# Designing a minibinder against Macrococcus Asp3

A glutamate on a strand of the accessory Sec system protein Asp3 from Macrococcus offers its carboxylate to a loop and helix of an 84-residue minibinder. Beside it, a largely helical stretch of the target mixes hydrophobic and polar side chains. All structures and outcomes here are computed, and no experiment supports the verdicts on binding.

Target sequence: MNNIYNIYWNNIDKITFLYGTKLKFVNRCVEFENFQIPAGITIHLWRMKTSFYNNRIHPSLPLLSRNEYYTVQFKYECKPENGIYFVIEFYKKNDEIIETLIVQDKEVDFVYPENADYYQIKMMSASVNQLKFDCITLTHQQLLMDMSNAIDIYNRWSNEVL

Starting binder: SFILAKIRYIVENLPKDVLKDYVRELGRRYAKSGEDEELVERALEAVERGDEEAAIRLLYQFVRRNRITYNRAYEVLMEVLRRH

A model of the two together, with the target as the first chain:
Amino acid sequence: MNNIYNIYWNNIDKITFLYGTKLKFVNRCVEFENFQIPAGITIHLWRMKTSFYNNRIHPSLPLLSRNEYYTVQFKYECKPENGIYFVIEFYKKNDEIIETLIVQDKEVDFVYPENADYYQIKMMSASVNQLKFDCITLTHQQLLMDMSNAIDIYNRWSNEVL
Amino acid sequence: SFILAKIRYIVENLPKDVLKDYVRELGRRYAKSGEDEELVERALEAVERGDEEAAIRLLYQFVRRNRITYNRAYEVLMEVLRRH
Repeated sequence: MNNIYNIYWNNIDKITFLYGTKLKFVNRCVEFENFQIPAGITIHLWRMKTSFYNNRIHPSLPLLSRNEYYTVQFKYECKPENGIYFVIEFYKKNDEIIETLIVQDKEVDFVYPENADYYQIKMMSASVNQLKFDCITLTHQQLLMDMSNAIDIYNRWSNEVL
Repeated sequence: SFILAKIRYIVENLPKDVLKDYVRELGRRYAKSGEDEELVERALEAVERGDEEAAIRLLYQFVRRNRITYNRAYEVLMEVLRRH
């Protein structure tokens, strides 16, 4: 089981293509420029599901374990600062939405919901002009540094001084 | 939940003086409003009087309000432990 994932822009799809956009791939990083993009539209969408009807697009999001804790990091720079934000949406099998996370920071934690069948990540415009995007990093709780062990070690050393 | 369990472990297993410094440092780095500062003060009061369940609840509320990630909470913990 992989406990860390790097998720790249990968492909242009219908949702990514916007009038007046310059989009350039540089070593899997993306340089985006559009001085006329409205706020509130979806710039790019990462999906868990494969589409066989459109372009045989491979899923870009990993399968996650229910009820487990993940740290998500968004690696990018943009102008103006705060010109984009992200939305993480969790869905039941019947496509009903369970939960929506609006992420205005470059890092967020979540618990993958027990009743989730799939999820999506959307990059949203807050009137961005220029964007350099690297990747999204997902890290599972198992790879997080262990606070409990750190505290136990500290307490053990402190007892030796007594 | 994972993060709540870790907050409980911190409150239950750190010496009182170390725990107070941990709460103060989280407040120093992440409080953005008077409401955040009030949560920190109330958490410190709970720690001082030994009310662990109140301290856990208040610290969890602070962490969630300010969207403090696990990694950032861990970094503060390690810095505080190093100072003691």

The binder meets the target mainly through its first and fifth helices and nearby loops. Each step makes substitutions in the running best, initially the starting binder, and is compared with it.

1. What does Lys6Gln + Tyr70Arg do? Predicted affinity decreases sharply, and the complex cannot be placed reliably. In the first helix, binder Lys6 forms a salt bridge with target Asp146, touches Met147 and hydrogen-bonds to Ser148. In the fifth, Tyr70 lies against target Leu144 and Met147. Glutamine removes a charge and arginine replaces a ring with one, so either could be responsible.

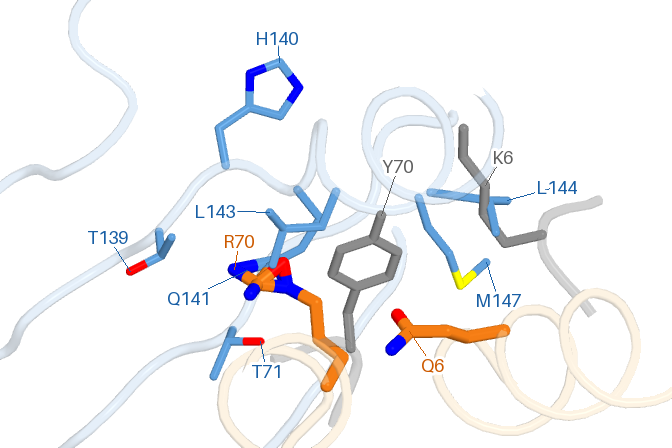
Lys6Gln + Tyr70Arg near target Gln141, Leu144 and Met147, with old side chains in gray, new ones in orange and target residues in blue. Only one of the repeated predictions is pictured each time, with dashes for its possible hydrogen bonds; some don't hold up in repeat predictions, and the text doesn't count them.

2. How does Ala5Arg, in the first helix, fare? The modelled interface improves, and this becomes the running best. Neither alanine nor arginine makes lasting contact with the target, so the contacts do not explain the gain.

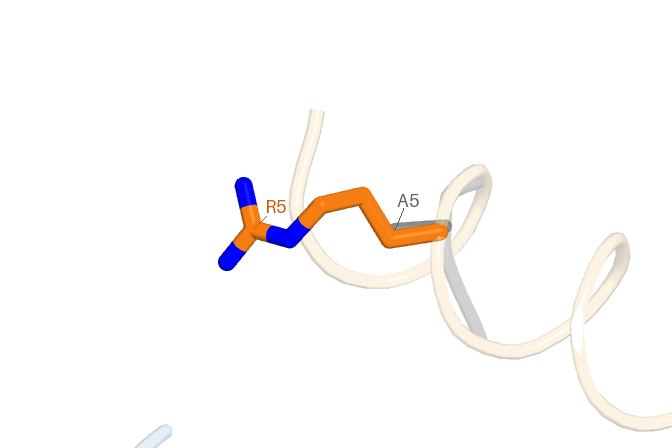
Ala5Arg, with no target residue close enough to be drawn.

3. What follows from Arg72Ser? It is expected to reduce affinity greatly and is discarded. Binder Arg72, in the fifth helix, forms a salt bridge with Asp105 in a target loop. Serine is short and neutral, and the variant has no dependable binding geometry, suggesting that this charge pair helps hold the binder in place.

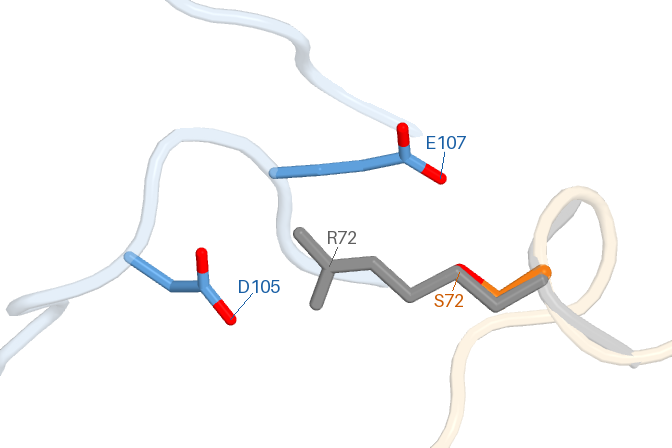
Arg72Ser laid onto the earlier design's pose, beside target Asp105 and Glu107.

4. What about Arg72Leu + Leu81Thr? The pair comes out far behind in the prediction, with its placement uncertain. Leucine cannot replace the salt bridge to target Asp105, while threonine offers less hydrophobic surface where binder Leu81, late in the fifth helix, rests on target Ala150 and Tyr154. Given step 3, losing arginine could be enough.

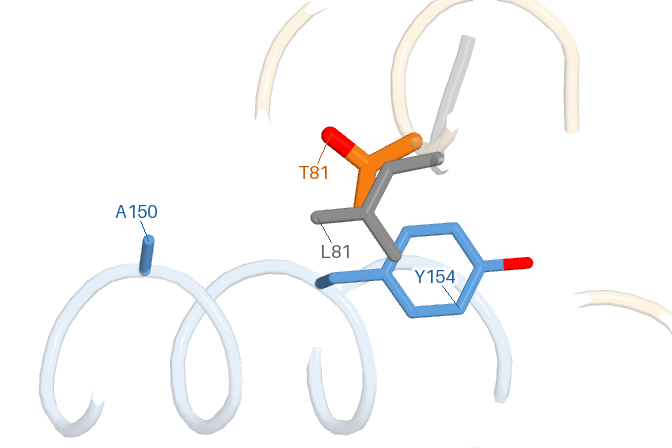
Leu81Thr beside target Ala150 and Tyr154.

5. Where does Tyr9Leu + Thr69Tyr lead? The modelled interface deteriorates severely, leaving no trustworthy arrangement. Binder Tyr9 lies against target Ser148, Ile151 and Asp152, hydrogen-bonding to the last. Binder Thr69, in a loop, hydrogen-bonds to target Glu107 and fits along the strand through Val108 and Asp109. Leucine lacks a hydroxyl and tyrosine may be too bulky for the strand, but their effects cannot be separated.

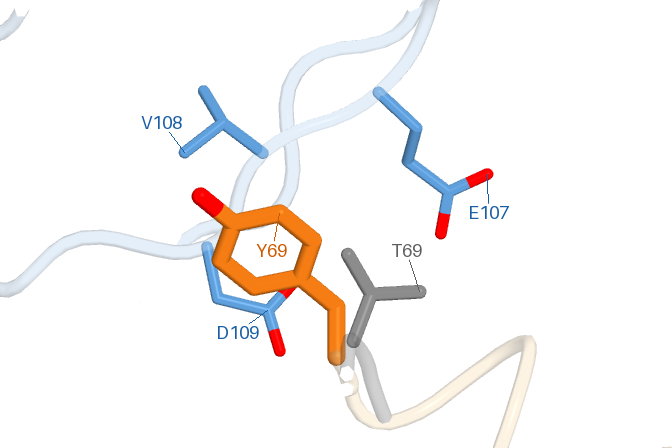
Thr69Tyr laid onto the earlier design's pose, beside target Glu107, Val108 and Asp109.

6. What is the effect of Ser1Lys + Asn71Asp? Predicted affinity decreases steeply, and no convincing complex emerges. Binder Ser1 touches target Tyr69, and binder Asn71, in the fifth helix, hydrogen-bonds to target Glu107. Aspartate would turn a hydrogen-bond donor into a negative charge facing another. That is a plausible cause, although the lysine may contribute.

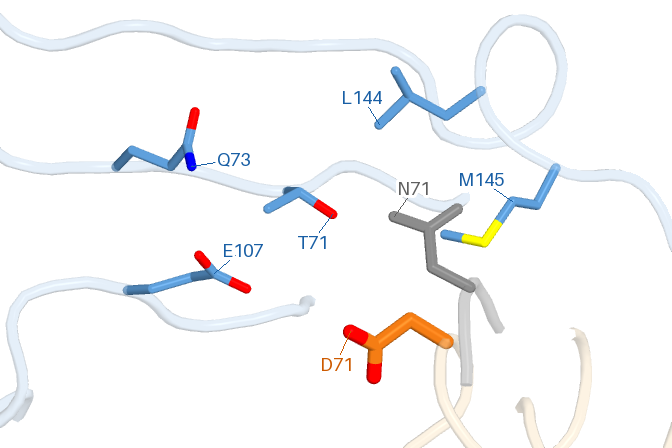
Asn71Asp near target Thr71, Gln73 and Glu107.

7. How does Tyr70Ile compare? It comes out far behind in the prediction, without a settled position on the target. Besides covering target Leu144 and Met147, binder Tyr70 hydrogen-bonds to the backbone of Met145 and Met147, and uses its own backbone to bond to Asp109. Isoleucine is hydrophobic but lacks the reach and the hydroxyl, so greasiness alone appears insufficient.

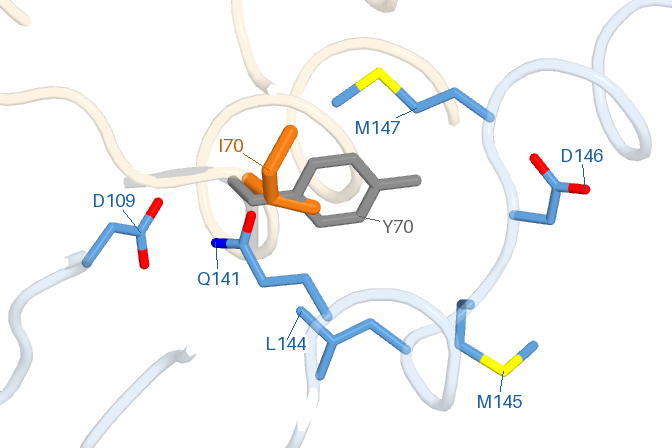
Tyr70Ile laid onto the earlier design's pose, near target Asp109, Leu144, Met145 and Met147.

8. What happens with Tyr74Glu? The modelled interface deteriorates, and the substitution is dropped. Binder Tyr74, in the fifth helix, spreads over target Met145, Asp146 and Met147, whereas glutamate touches and hydrogen-bonds to Ser148. Binder Lys6 loses its salt bridge to target Asp146, and Tyr9 loses some packing. The new bond and fresh contacts elsewhere apparently do not repay the loss of a broad ring.

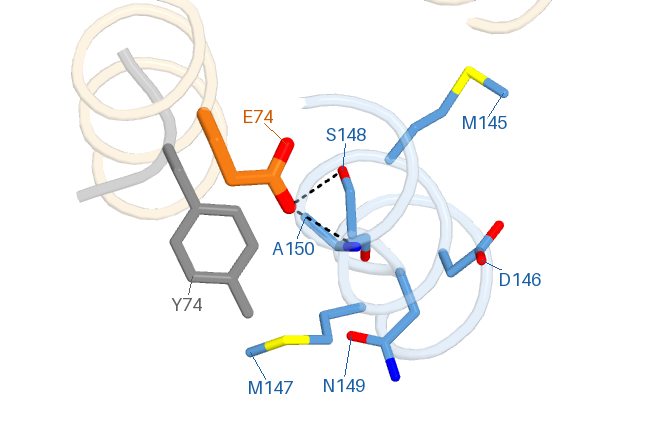
Tyr74Glu beside target Met145, Asp146, Met147 and Ser148.

9. What comes of Ser1Glu + Arg67Gly? Predicted affinity increases, and both substitutions join Ala5Arg in the running best. Binder Glu1 touches target Tyr69 as serine did, while neighboring Phe2 loses that contact. Loop position 67 has no persistent target partner before or after. The contacts leave the gain unexplained, and neither substitution can be credited alone.

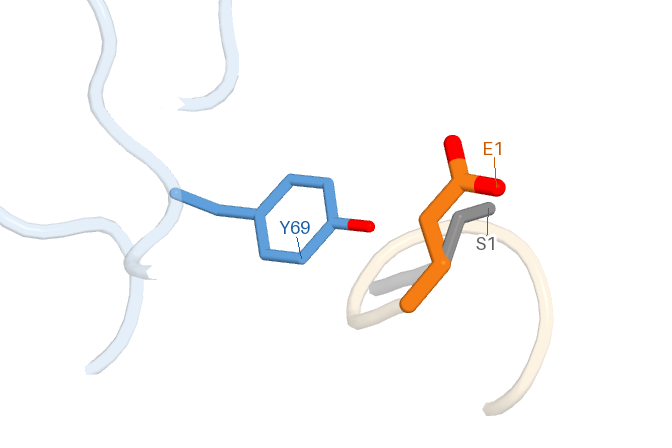
Ser1Glu beside target Tyr69.

10. What does Asn71His bring? It is expected to reduce affinity substantially, so asparagine stays. Histidine touches target Thr71, Gln73 and Met145 but gives up the hydrogen bond to Glu107. Amid other rearrangements, binder Tyr70 leaves target Leu144 and Lys6 loses its salt bridge. Together with step 6, this suggests that a compact, neutral donor suits the spot beside the target's glutamate.

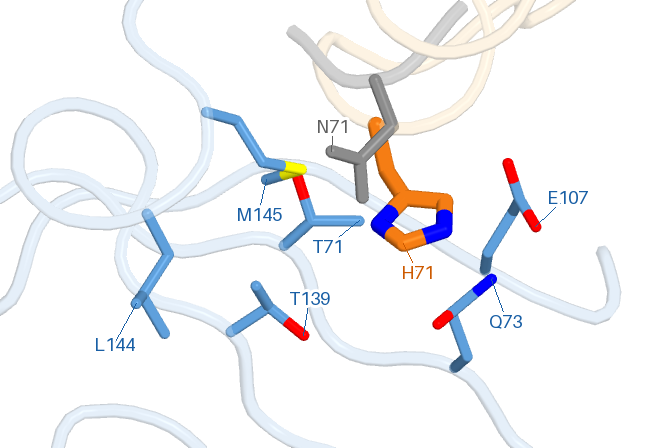
Asn71His near target Thr71, Gln73, Glu107 and Met145.

11. How does Ile68Val turn out? Predicted affinity is essentially unchanged, and the running best keeps isoleucine. Neither residue at this loop position holds a contact with the target, consistent with little effect from removing one carbon.

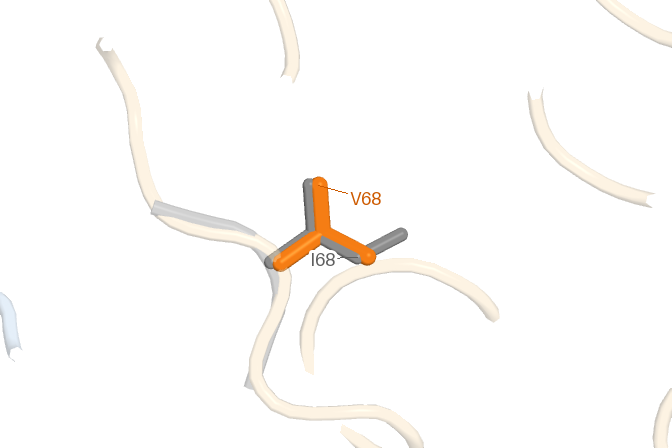
Ile68Val, with no target residue near enough to be drawn.

12. What results from Tyr70Asn + Leu77Met? The modelled interface deteriorates markedly. Binder Asn70 keeps the links to target Asp109, Leu144 and the Met145 backbone, but loses those to Met147, as does binder Lys6. Further along the fifth helix, Met77 touches target Met147 and Ile151 just as leucine did. The missing ring is the likelier cause, in line with step 7, though this pair does not isolate it.

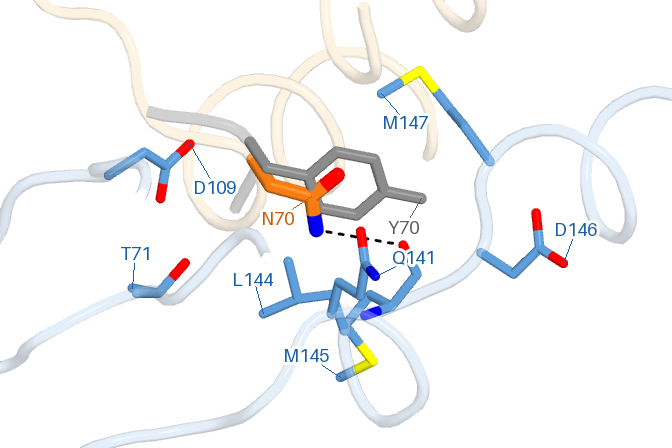
Tyr70Asn near target Asp109, Leu144, Met145 and Met147.

13. What does Ile68Tyr do? The variant comes out far behind in the prediction, and its docking is unresolved. Binder Ile68 has no regular target contact to lose, so contacts offer no explanation. Since valine is tolerated, the larger ring may crowd or reshape the loop leading to binder Thr69 and Tyr70.

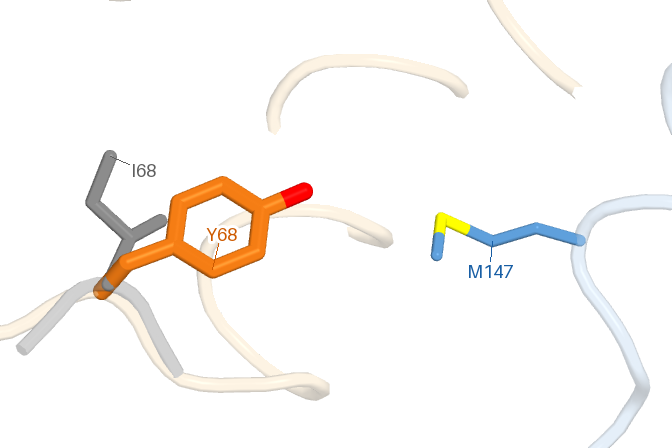
Ile68Tyr near target Met147.

14. And Leu81Glu? Predicted affinity decreases heavily, with no reliable placement of the binder. A carboxylate replaces the leucine resting against target Ala150 and Tyr154. This largely nonpolar patch probably prefers a hydrophobic partner, a reading also compatible with the threonine variant in step 4.

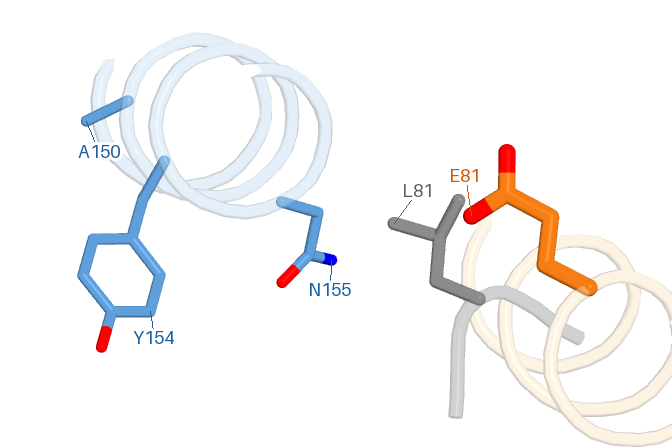
Leu81Glu beside target Ala150, Tyr154 and Asn155.

15. How does Leu14Tyr fare? It is expected to enhance affinity and enters the running best. In the loop after the first helix, binder Leu14 touches target Ile151, whereas tyrosine lies against Asp152 and hydrogen-bonds to it. The binder also shifts: Phe2 and Arg5 reach target Met145, and Phe2 regains Tyr69, while Lys6 leaves Asp146 and Met147 and Tyr9 leaves Ser148. The gain may reflect both the hydroxyl's bond and the new seating.

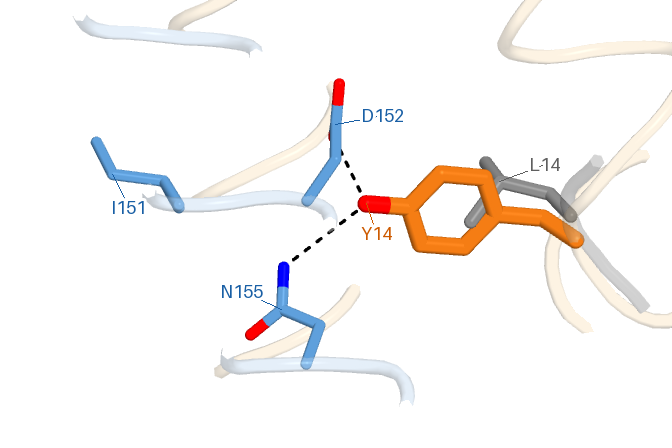
Leu14Tyr beside target Ile151, Asp152 and Asn155.

16. What is the result of Arg72Pro? The modelled interface deteriorates drastically, and no credible complex remains. Proline removes the salt bridge to target Asp105 and may also distort the helix. Serine, leucine and proline all lack arginine's positive charge, which points to that pairing as the shared loss.

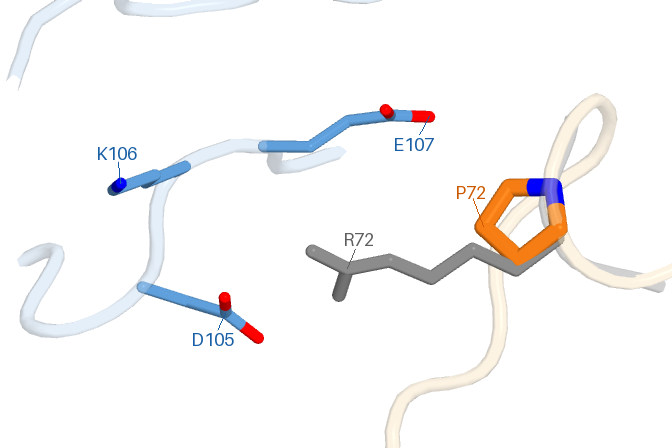
Arg72Pro laid onto the earlier design's pose, beside target Asp105, Lys106 and Glu107.

The overall best is the design from step 15, carrying Ser1Glu + Ala5Arg + Leu14Tyr + Arg67Gly. It comes out far ahead of the starting binder in the prediction, and its interface is modelled with confidence.

Final binder: EFILRKIRYIVENYPKDVLKDYVRELGRRYAKSGEDEELVERALEAVERGDEEAAIRLLYQFVRRNGITYNRAYEVLMEVLRRH

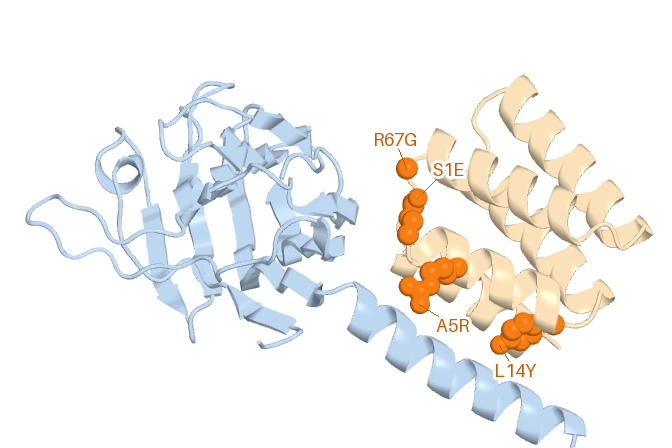
The final complex, with the target in pale blue, the binder in pale orange and side chains that differ from the start as orange spheres.

What does this target want from a binder? The predictions favor keeping binder positions 69 to 72 as they are. Thr69 and Asn71 offer compact hydrogen-bonding groups to target Glu107, and Arg72 supplies a positive charge for Asp105. Tyr70 provides a hydroxyl-bearing ring, which in the final model covers target Leu144 and Met145 and bonds to Ser148, while its backbone holds Asp109.

Along the target's helical stretch, the predictions favor aromatic rings with polar tips. Binder Tyr14 and Tyr74 hydrogen-bond to target Asp152, Tyr9 lies against it, and Lys6 now forms its salt bridge there. Hydrophobic side chains fill out the interface, with binder Phe2 against target Tyr69 and Met145, Met78 against Ile151, and Leu81 now against Asn155. Arg5 and the Glu1 and Gly67 pair are also favored, for less evident reasons.

The predictions argue against removing the charge at binder position 72, replacing the ring at 70, putting histidine or probably an acid at 71, placing glutamate at 74 or 81, and adding a bulky ring at 68.